The target is the carrier domain of fatty acid synthase subunit alpha from Saccharomyces cerevisiae.

Target sequence: VKASLLLHVLVAHKLKKSLDSIPMSKTIKDLVGGKSTVQNEILGDLGKEFGTTPEKPEETPLEELAETFQDTFSGA

Starting minibinder: SRRQLRAVQRAIARLQRRYDFYARRLERVPDDSAEAAVLDAIIDRITRRLVAAIRRERRLIRLVEREERRQQGHSN

Predicted complex (target, then binder):
């Protein structure tokens, strides 16, 4: 139920931005703007929190990524 | 219980508002200032609390669902 919020918080925290300023329609790659160190930190946090990530998570819109994580995160 | 779930949901909402408040302030101060370092520490703490609260909410949702299934099985 709350995978999208957790994802949003993790991304916003690494970017040092408010939640309102980060659209869920963008990808991690779009949001970091070529800052590969920040991108790698975000991807590391996602792996730690959600375990499995899709093959190219940094190229997946956050809204779609949240749907993928929701299946595992809510998991029964 | 539902009481604990509602309490956690209220805590999540408060933490989201506080996160955004300090994140917006951080955006407005020089990156290398003493104030930025203080805001970073506050935001880090809020983020940790928010992640913990989201995880607790997930556990409580599952618990409440089990409790309601049991009660429905006993009350006709």
């Amino acid at each position: 139920v709350k995978a999208s919020l957790l994802l949003h918080v993790l991304v916003a925290h690494k970017l040092k931005k408010s939640l309102d300023s980060i659209p869920m329609s963008k990808t991690i790659k779009d949001l970091v703007g070529g800052k590969s160190t920040v991108q790698n930190e975000i991807l590391g946090d996602l792996g730690k929190e959600f375990g499995t990530t899709p093959e190219k998570p940094e190229e997946t819109p956050l809204e779609e990524l949240a749907e993928t994580f929701q299946d595992t995160f809510s998991g029964a | 219980s539902r009481r604990q779930l509602r309490a956690v949901q209220r805590a999540i909402a408060r933490l989201q508002r506080r996160y955004d408040f300090y994140a917006r302030r951080l955006e407005r101060v020089p990156d290398d200032s003493a104030e930025a370092a203080v805001l970073d520490a506050i935001i880090d703490r809020i983020t940790r609390r928010l992640v913990a609260a989201i995880r607790r909410e997930r556990r409580l949702i599952r618990l409440v669902e089990r409790e309601e299934r049991r009660q429905q099985g006993h009350s006709n």

Every structure and every effect on binding below is a prediction model's presumably reasonable guess, and none was measured.

## Mutant 1: Asp20 to Asn

The binder's Asp20, on helix 1, touched target Ser18 and Leu19, hydrogen-bonded to the Leu19 backbone, and sat near the like charge of the target's own Asp20. The swap to Asn ranked about the same as the start, which remained the running best. Asn kept the hydrogen bond but lost the Ser18 contact, and removing the charge brought no evident net gain.

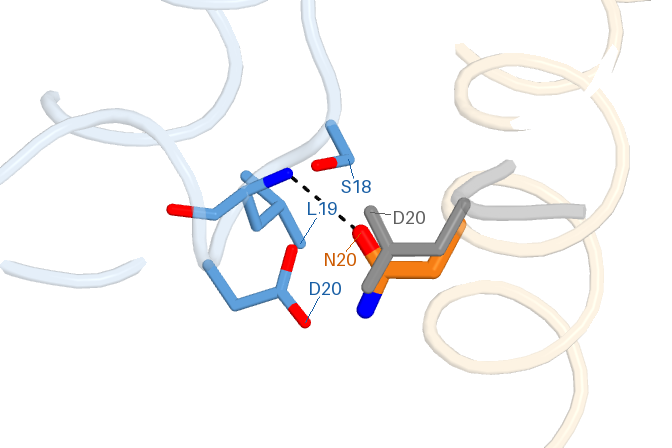
Binder Asp20 (old side chain, gray) to Asn (new, orange), with target Ser18, Leu19 and Asp20 in blue. In every panel, a dashed line is a polar contact in that particular model; some don't hold up in repeat predictions, and the text doesn't count them.

## Mutant 2: Asp20 to Asn, Val51 to Ala, Arg58 to Gln, Glu65 to Ala

The same swap came with three on helix 2, where Val51 touched target Leu6, Arg58 lay against target Phe73 and bonded to its backbone, and Glu65 had no regular partner. Predicted affinity hardly moved, so none was kept. Ala51 only grazed Leu6, and Gln58 touched Phe73 without the bond, suggesting that neither original interaction was essential.

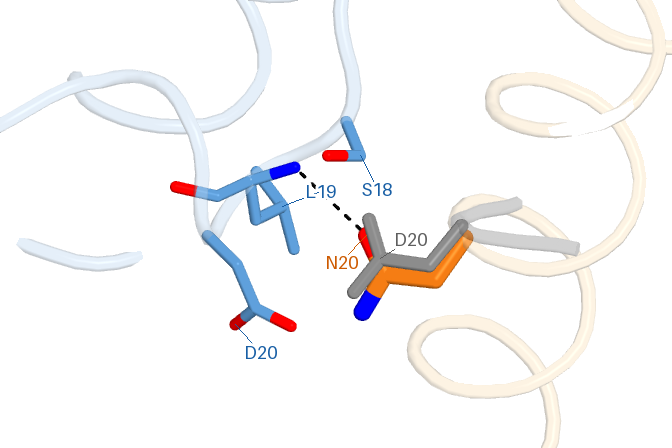
Asp20 to Asn beside target Ser18, Leu19 and Asp20.

## Mutant 3: Arg18 to Met, Arg58 to Gln

Arg18 had no lasting target contact, while Arg58 bonded to the backbone of target Phe73. The pair ranked better and became the running best. Met18 stayed off the target and Gln58 still rested on Phe73, so the contacts don't explain the gain or show which swap supplied it.

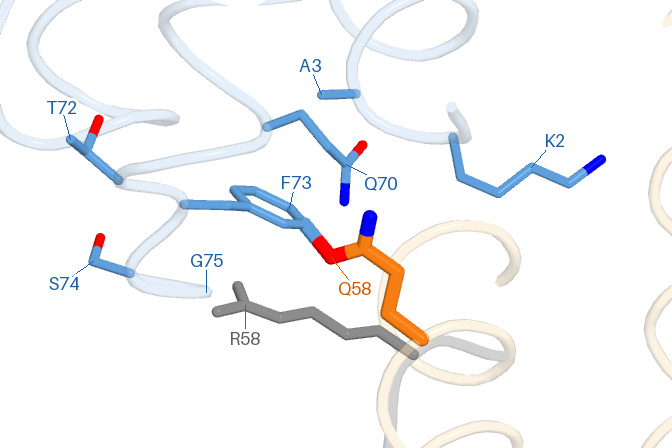
Arg58 to Gln among target residues including Lys2, Gln70, Phe73 and Ser74.

## Mutant 4: Gln16 to Tyr, Glu57 to Phe

Gln16 lay against target Leu5 and Leu19, and Glu57 formed a salt bridge with target Lys2. With aromatics at both positions, predicted affinity fell, and the swaps were dropped. Tyr16 added contact with target Val9 and a hydrogen bond to His8, while Phe57 met target Val1 instead of Lys2. Losing the salt bridge may have outweighed those additions.

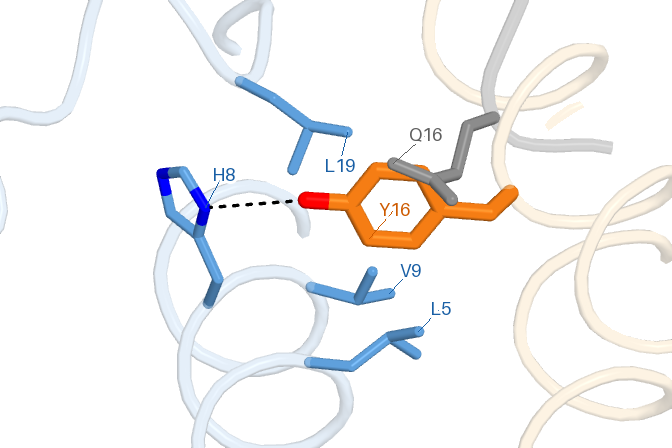
Gln16 to Tyr with target Leu5, His8, Val9 and Leu19.

## Mutant 5: Tyr19 to Phe, Ala23 to Ile, Arg62 to Asn

Tyr19 bonded to the backbones of target Ala12, His13 and Lys17, Ala23 touched target Ser18, and Arg62 brushed target Phe73. The calculation favored this mutant, and all three swaps were carried forward.

Phe19 gave up the hydrogen bonds but nestled against target Ala12, His13 and Leu19. Ile23 reached target Lys16 and Lys17, whose long carbon chains offer nonpolar surface, and Asn62 bonded to the backbone of target Ser74. Any of these could have helped, but the tyrosine hydroxyl was apparently dispensable.

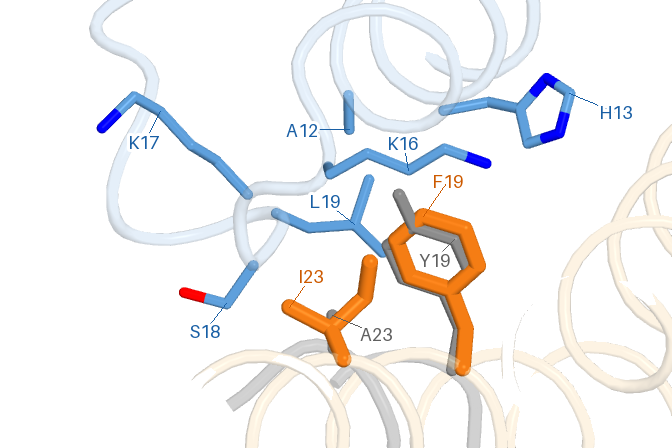
Tyr19 to Phe and Ala23 to Ile, with target Ala12, His13 and Lys16 through Leu19.

## Mutant 6: Phe19 to Val, Asp40 to Glu

Phe19 covered target Ala12, His13 and Leu19, and Asp40 paired with target Lys16. This mutant was predicted to bind far worse and was discarded. Glu40 preserved the salt bridge, whereas Val19 touched only target Val9, and binder Asp20 lost its backbone hydrogen bond. Removing the ring is the likelier cause, though it was not tested alone.

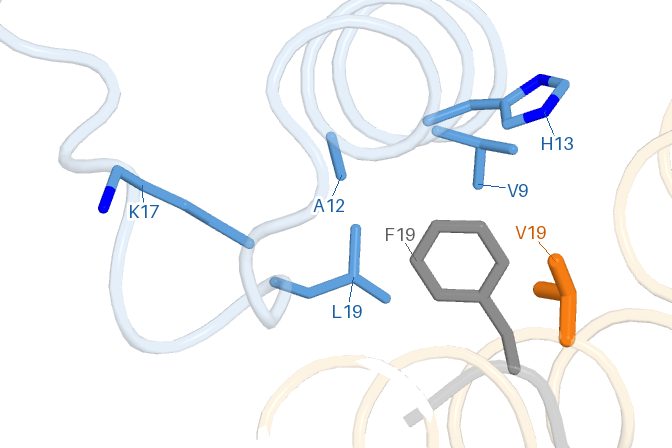
Phe19 to Val with target Val9, Ala12, His13, Lys17 and Leu19.

## Mutant 7: Asp20 to Asn, Arg70 to Ala

Binder Asp20 touched target Ser18 and bonded to the Leu19 backbone, while Arg70 had no consistent partner. The combination ranked worse, leaving the running best unchanged. Asn20 retained the bond, but binder Ile54 lost target Lys2, and binder Arg55 lost target Phe73 and its bond to the Glu49 backbone. Helix 2 may have shifted, for reasons the contacts don't reveal.

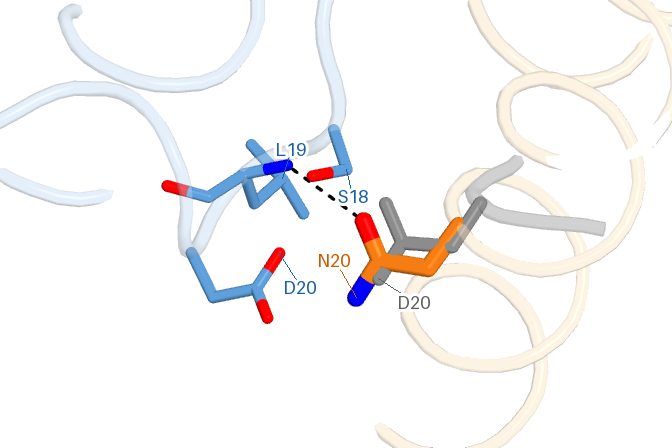
Asp20 to Asn facing target Ser18, Leu19 and Asp20.

## Mutant 8: Asp20 to Asn, Asp32 to Gly, Val51 to Ala, His74 to Leu

Binder Asp20 engaged target Ser18 and Leu19, and Val51 touched target Leu6. Loop residue Asp32 and helix 2's His74 were outside the interface. Predicted affinity rose, and all four swaps joined the running best. Asn20 made the same contacts and Ala51 merely skimmed Leu6 and Glu49, so no new interaction accounts for it. Glycine might ease the turn between the helices, but that is speculation.

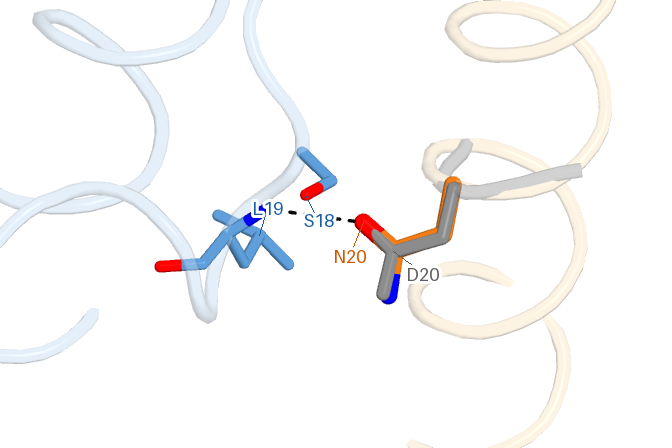
Asp20 to Asn next to target Ser18 and Leu19.

## Mutant 9: Gln16 to Asp, Glu27 to Tyr, Thr47 to Asp, Arg55 to His

Gln16 touched target Leu19, Glu27 grazed target Lys16 and Lys17, Thr47 rested on target His13, and Arg55 held target Glu49 and Phe73. The calculation strongly disfavored the set, and it was dropped. The binder could no longer be placed reliably. Putting carboxylates at packing positions and removing the Arg55 salt bridge are both plausible causes.

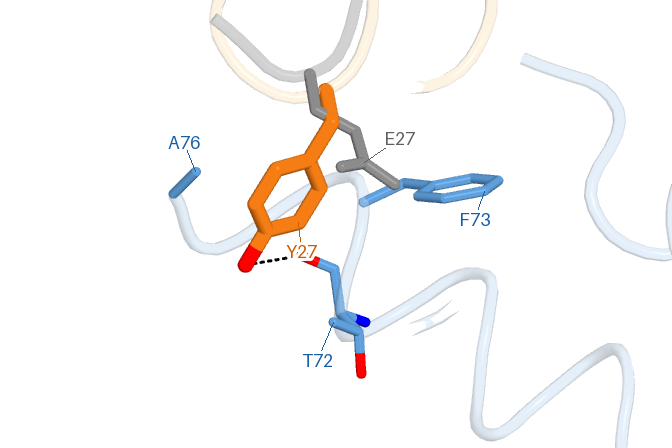
Glu27 to Tyr, with the old binder overlaid on the new pose near target Thr72, Phe73 and Ala76.

## Mutant 10: Ala51 to Tyr

Ala51 scarcely reached target Leu6 and Glu49. Tyrosine left the ranking about level, so Ala stayed. The ring spread across target Leu6, Val9, Leu10 and Glu49, suggesting that this position has room for bulk but gains little from it.

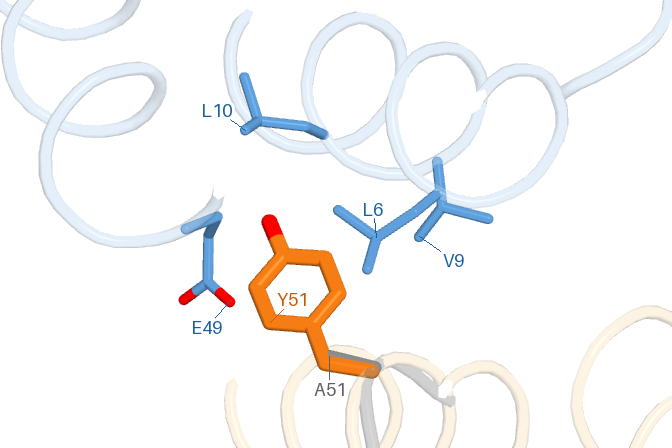
Ala51 to Tyr with target Leu6, Val9, Leu10 and Glu49.

## Mutant 11: Phe19 to Trp

Phe19 sat against target Ala12, His13 and Leu19. Tryptophan was predicted to destabilize the complex and was not kept. It retained those contacts and added target Val9, but neighboring binder Asn20 lost target Ser18 and its bond to the Leu19 backbone. The larger ring probably nudged helix 1 away from that stretch.

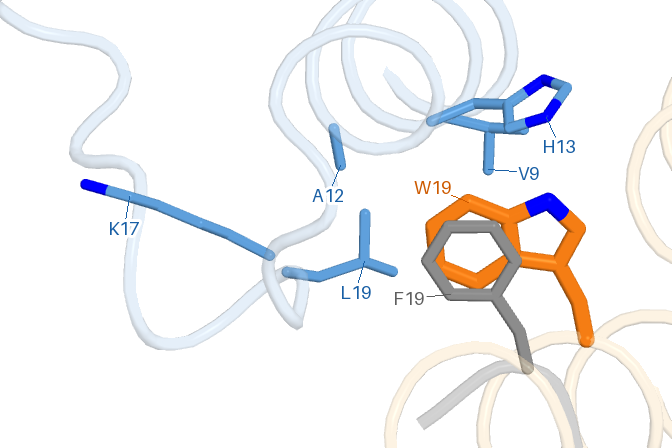
Phe19 to Trp amid target Val9, Ala12, His13, Lys17 and Leu19.

## Mutant 12: Phe19 to Leu, Asn20 to Val, Ile23 to Trp

These three binder residues together covered target Ala12, His13 and Lys16 through Leu19. Replacing them ranked far worse, and the running best stood. No trustworthy pose emerged, perhaps because the ring at 19 and the hydrogen-bonding group at 20 vanished just as position 23 became much bulkier.

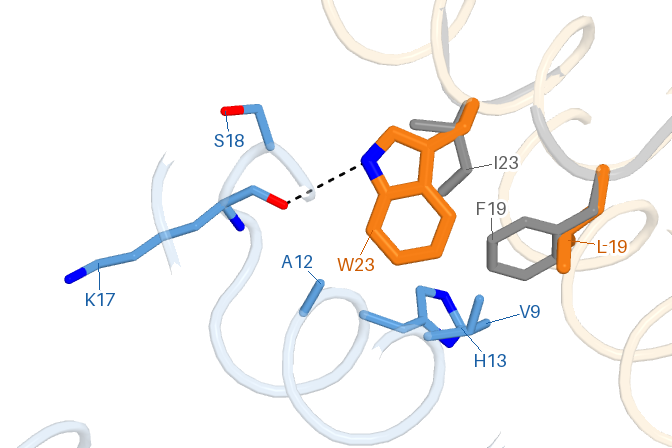
Ile23 to Trp and Phe19 to Leu, with the old binder overlaid on the new pose near target Val9, Ala12, His13, Lys17 and Ser18.

## Mutant 13: Asn20 to Leu, Asn62 to Gln

Both asparagines bonded to target backbone, Asn20 at Leu19 and Asn62 at Ser74. Predicted affinity fell sharply, and neither swap was kept. Leu20 touched Leu19 but could not hydrogen-bond through its side chain, and the longer Gln62 only brushed Ser74. Target Lys16 also switched its salt bridge from binder Asp40 to Asp31. Losing polar anchors on both helices likely contributed.

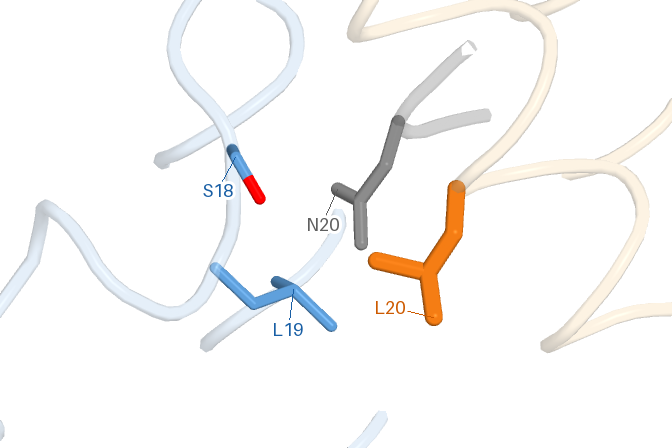
Asn20 to Leu beside target Ser18 and Leu19.

## Mutant 14: Ile12 to Val

Ile12, on helix 1, made only glancing contact with target Leu5. The valine mutant was predicted to bind better and became the running best. Val12 was just as marginal, but binder Gln16 gained target Leu5 and binder Ile23 gained target Ser18. Trimming one carbon may have let the helix settle closer.

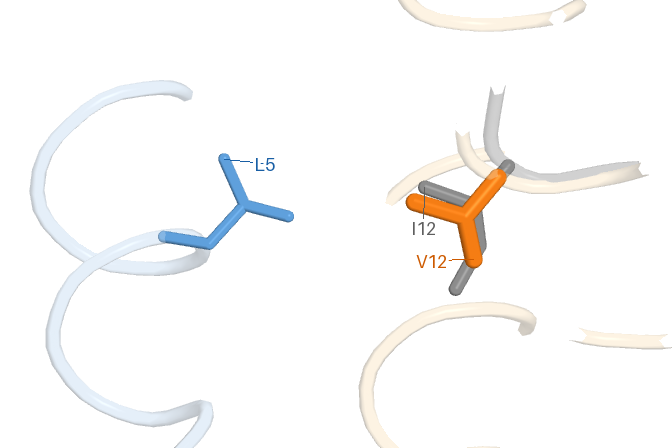
Ile12 to Val near target Leu5.

## Mutant 15: Arg3 to Met, Arg70 to Ala

These arginines, near opposite ends of the binder chain, had no persistent target contacts. The calculation was indifferent to the swaps, which were left out. Neither replacement engaged the target, and the small contact changes elsewhere apparently mattered little overall.

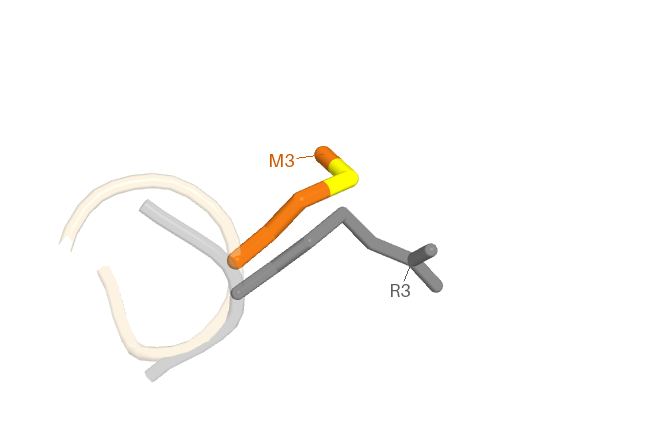
Arg3 to Met, with no target residue close enough to draw.

## Mutant 16: Ala13 to Val, Asn20 to Asp, Ile23 to Phe, Glu65 to Arg

Binder Ala13 and Glu65 were off the interface, Asn20 bonded to target Leu19, and Ile23 lay along target Lys16 through Ser18. The mutant ranked far worse and was set aside. Binder Asp20 kept the bond but again faced the target's Asp20, while Phe23 traded Ser18 for target His13. Binder Leu26 and Arg55 also lost contacts. Crowding at 23 and repulsion at 20 may both have contributed, although Asp and Asn had ranked alike in mutant 1.

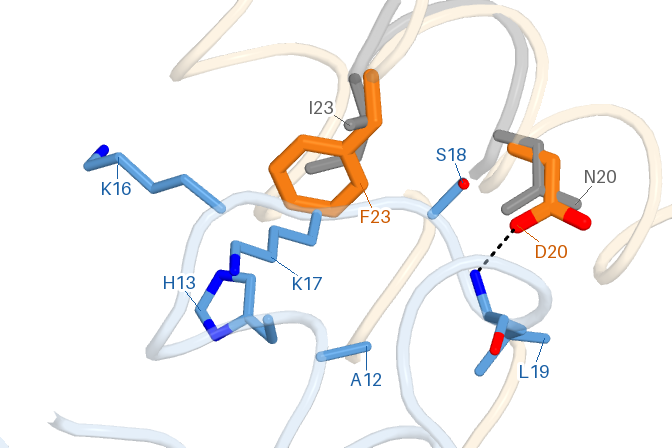
Ile23 to Phe and Asn20 to Asp, with target Ala12, His13 and Lys16 through Asp20.

## Mutant 17: Arg3 to Met

Arg3, which had no regular target partner, was now swapped alone. Predicted affinity stayed about the same, and Arg was retained. Met3 was likewise out of reach, and new bonds from binder Arg55 and Gln58 to the backbones of target Ala76 and Val1, respectively, brought no apparent benefit.

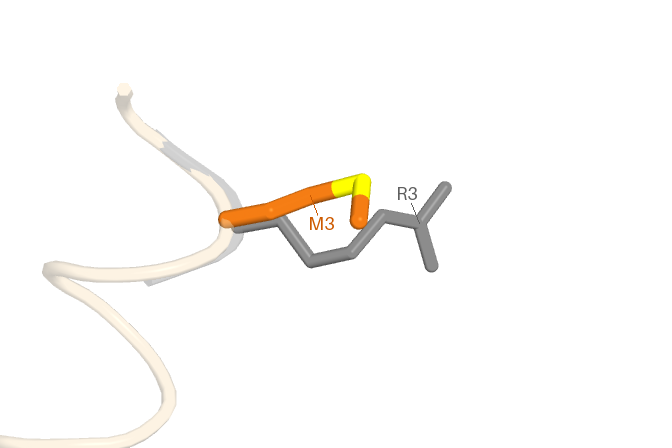
Arg3 to Met, too far from the target for any of its residues to appear.

## The overall best and what the predictions favor

Mutant 14 was the overall best and ranked far better than the start. It carried Ile12 to Val, Arg18 to Met, Tyr19 to Phe, Asp20 to Asn, Ala23 to Ile, Asp32 to Gly, Val51 to Ala, Arg58 to Gln, Arg62 to Asn and His74 to Leu, and its interface was confidently predicted.

Final sequence: SRRQLRAVQRAVARLQRMFNFYIRRLERVPDGSAEAAVLDAIIDRITRRLAAAIRREQRLINLVEREERRQQGLSN

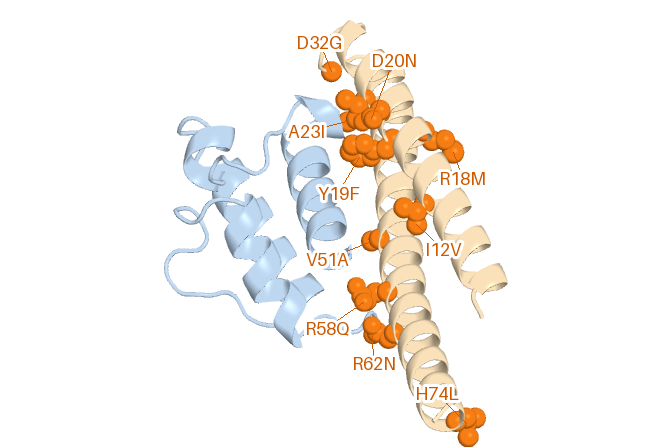
The final complex, with the target pale blue, the binder pale orange and side chains changed from the start as orange spheres.

On helix 1, the predictions favor a phenylalanine-sized ring at 19 against target Ala12, His13 and Leu19, and a small hydrogen-bonding residue such as Asn at 20 for the Leu19 backbone. They also favor Val over Ile at 12, and probably a medium aliphatic side chain at 23 along the target's Lys16 loop.

On helix 2, the favored design placed nonpolar Leu50 and Ile54 over target Val9, Leu5 and Leu6. Around them, Asp40, Arg55 and Glu57 formed salt bridges with target Lys16, Glu49 and Lys2, respectively. Asp44 and Thr47 met target His13, while the amides Gln58 and Asn62 bonded to target Gln70 and Ser74. None of these was tested alone.

The predictions argue against Trp at 19 and, from combined swaps only, against aliphatic residues at 19 or 20, aromatics at 23, and removing the salt bridges at 55 and 57. They gave no reward for extra contact at 51, favoring side chains that fit while leaving neighboring hydrogen bonds intact.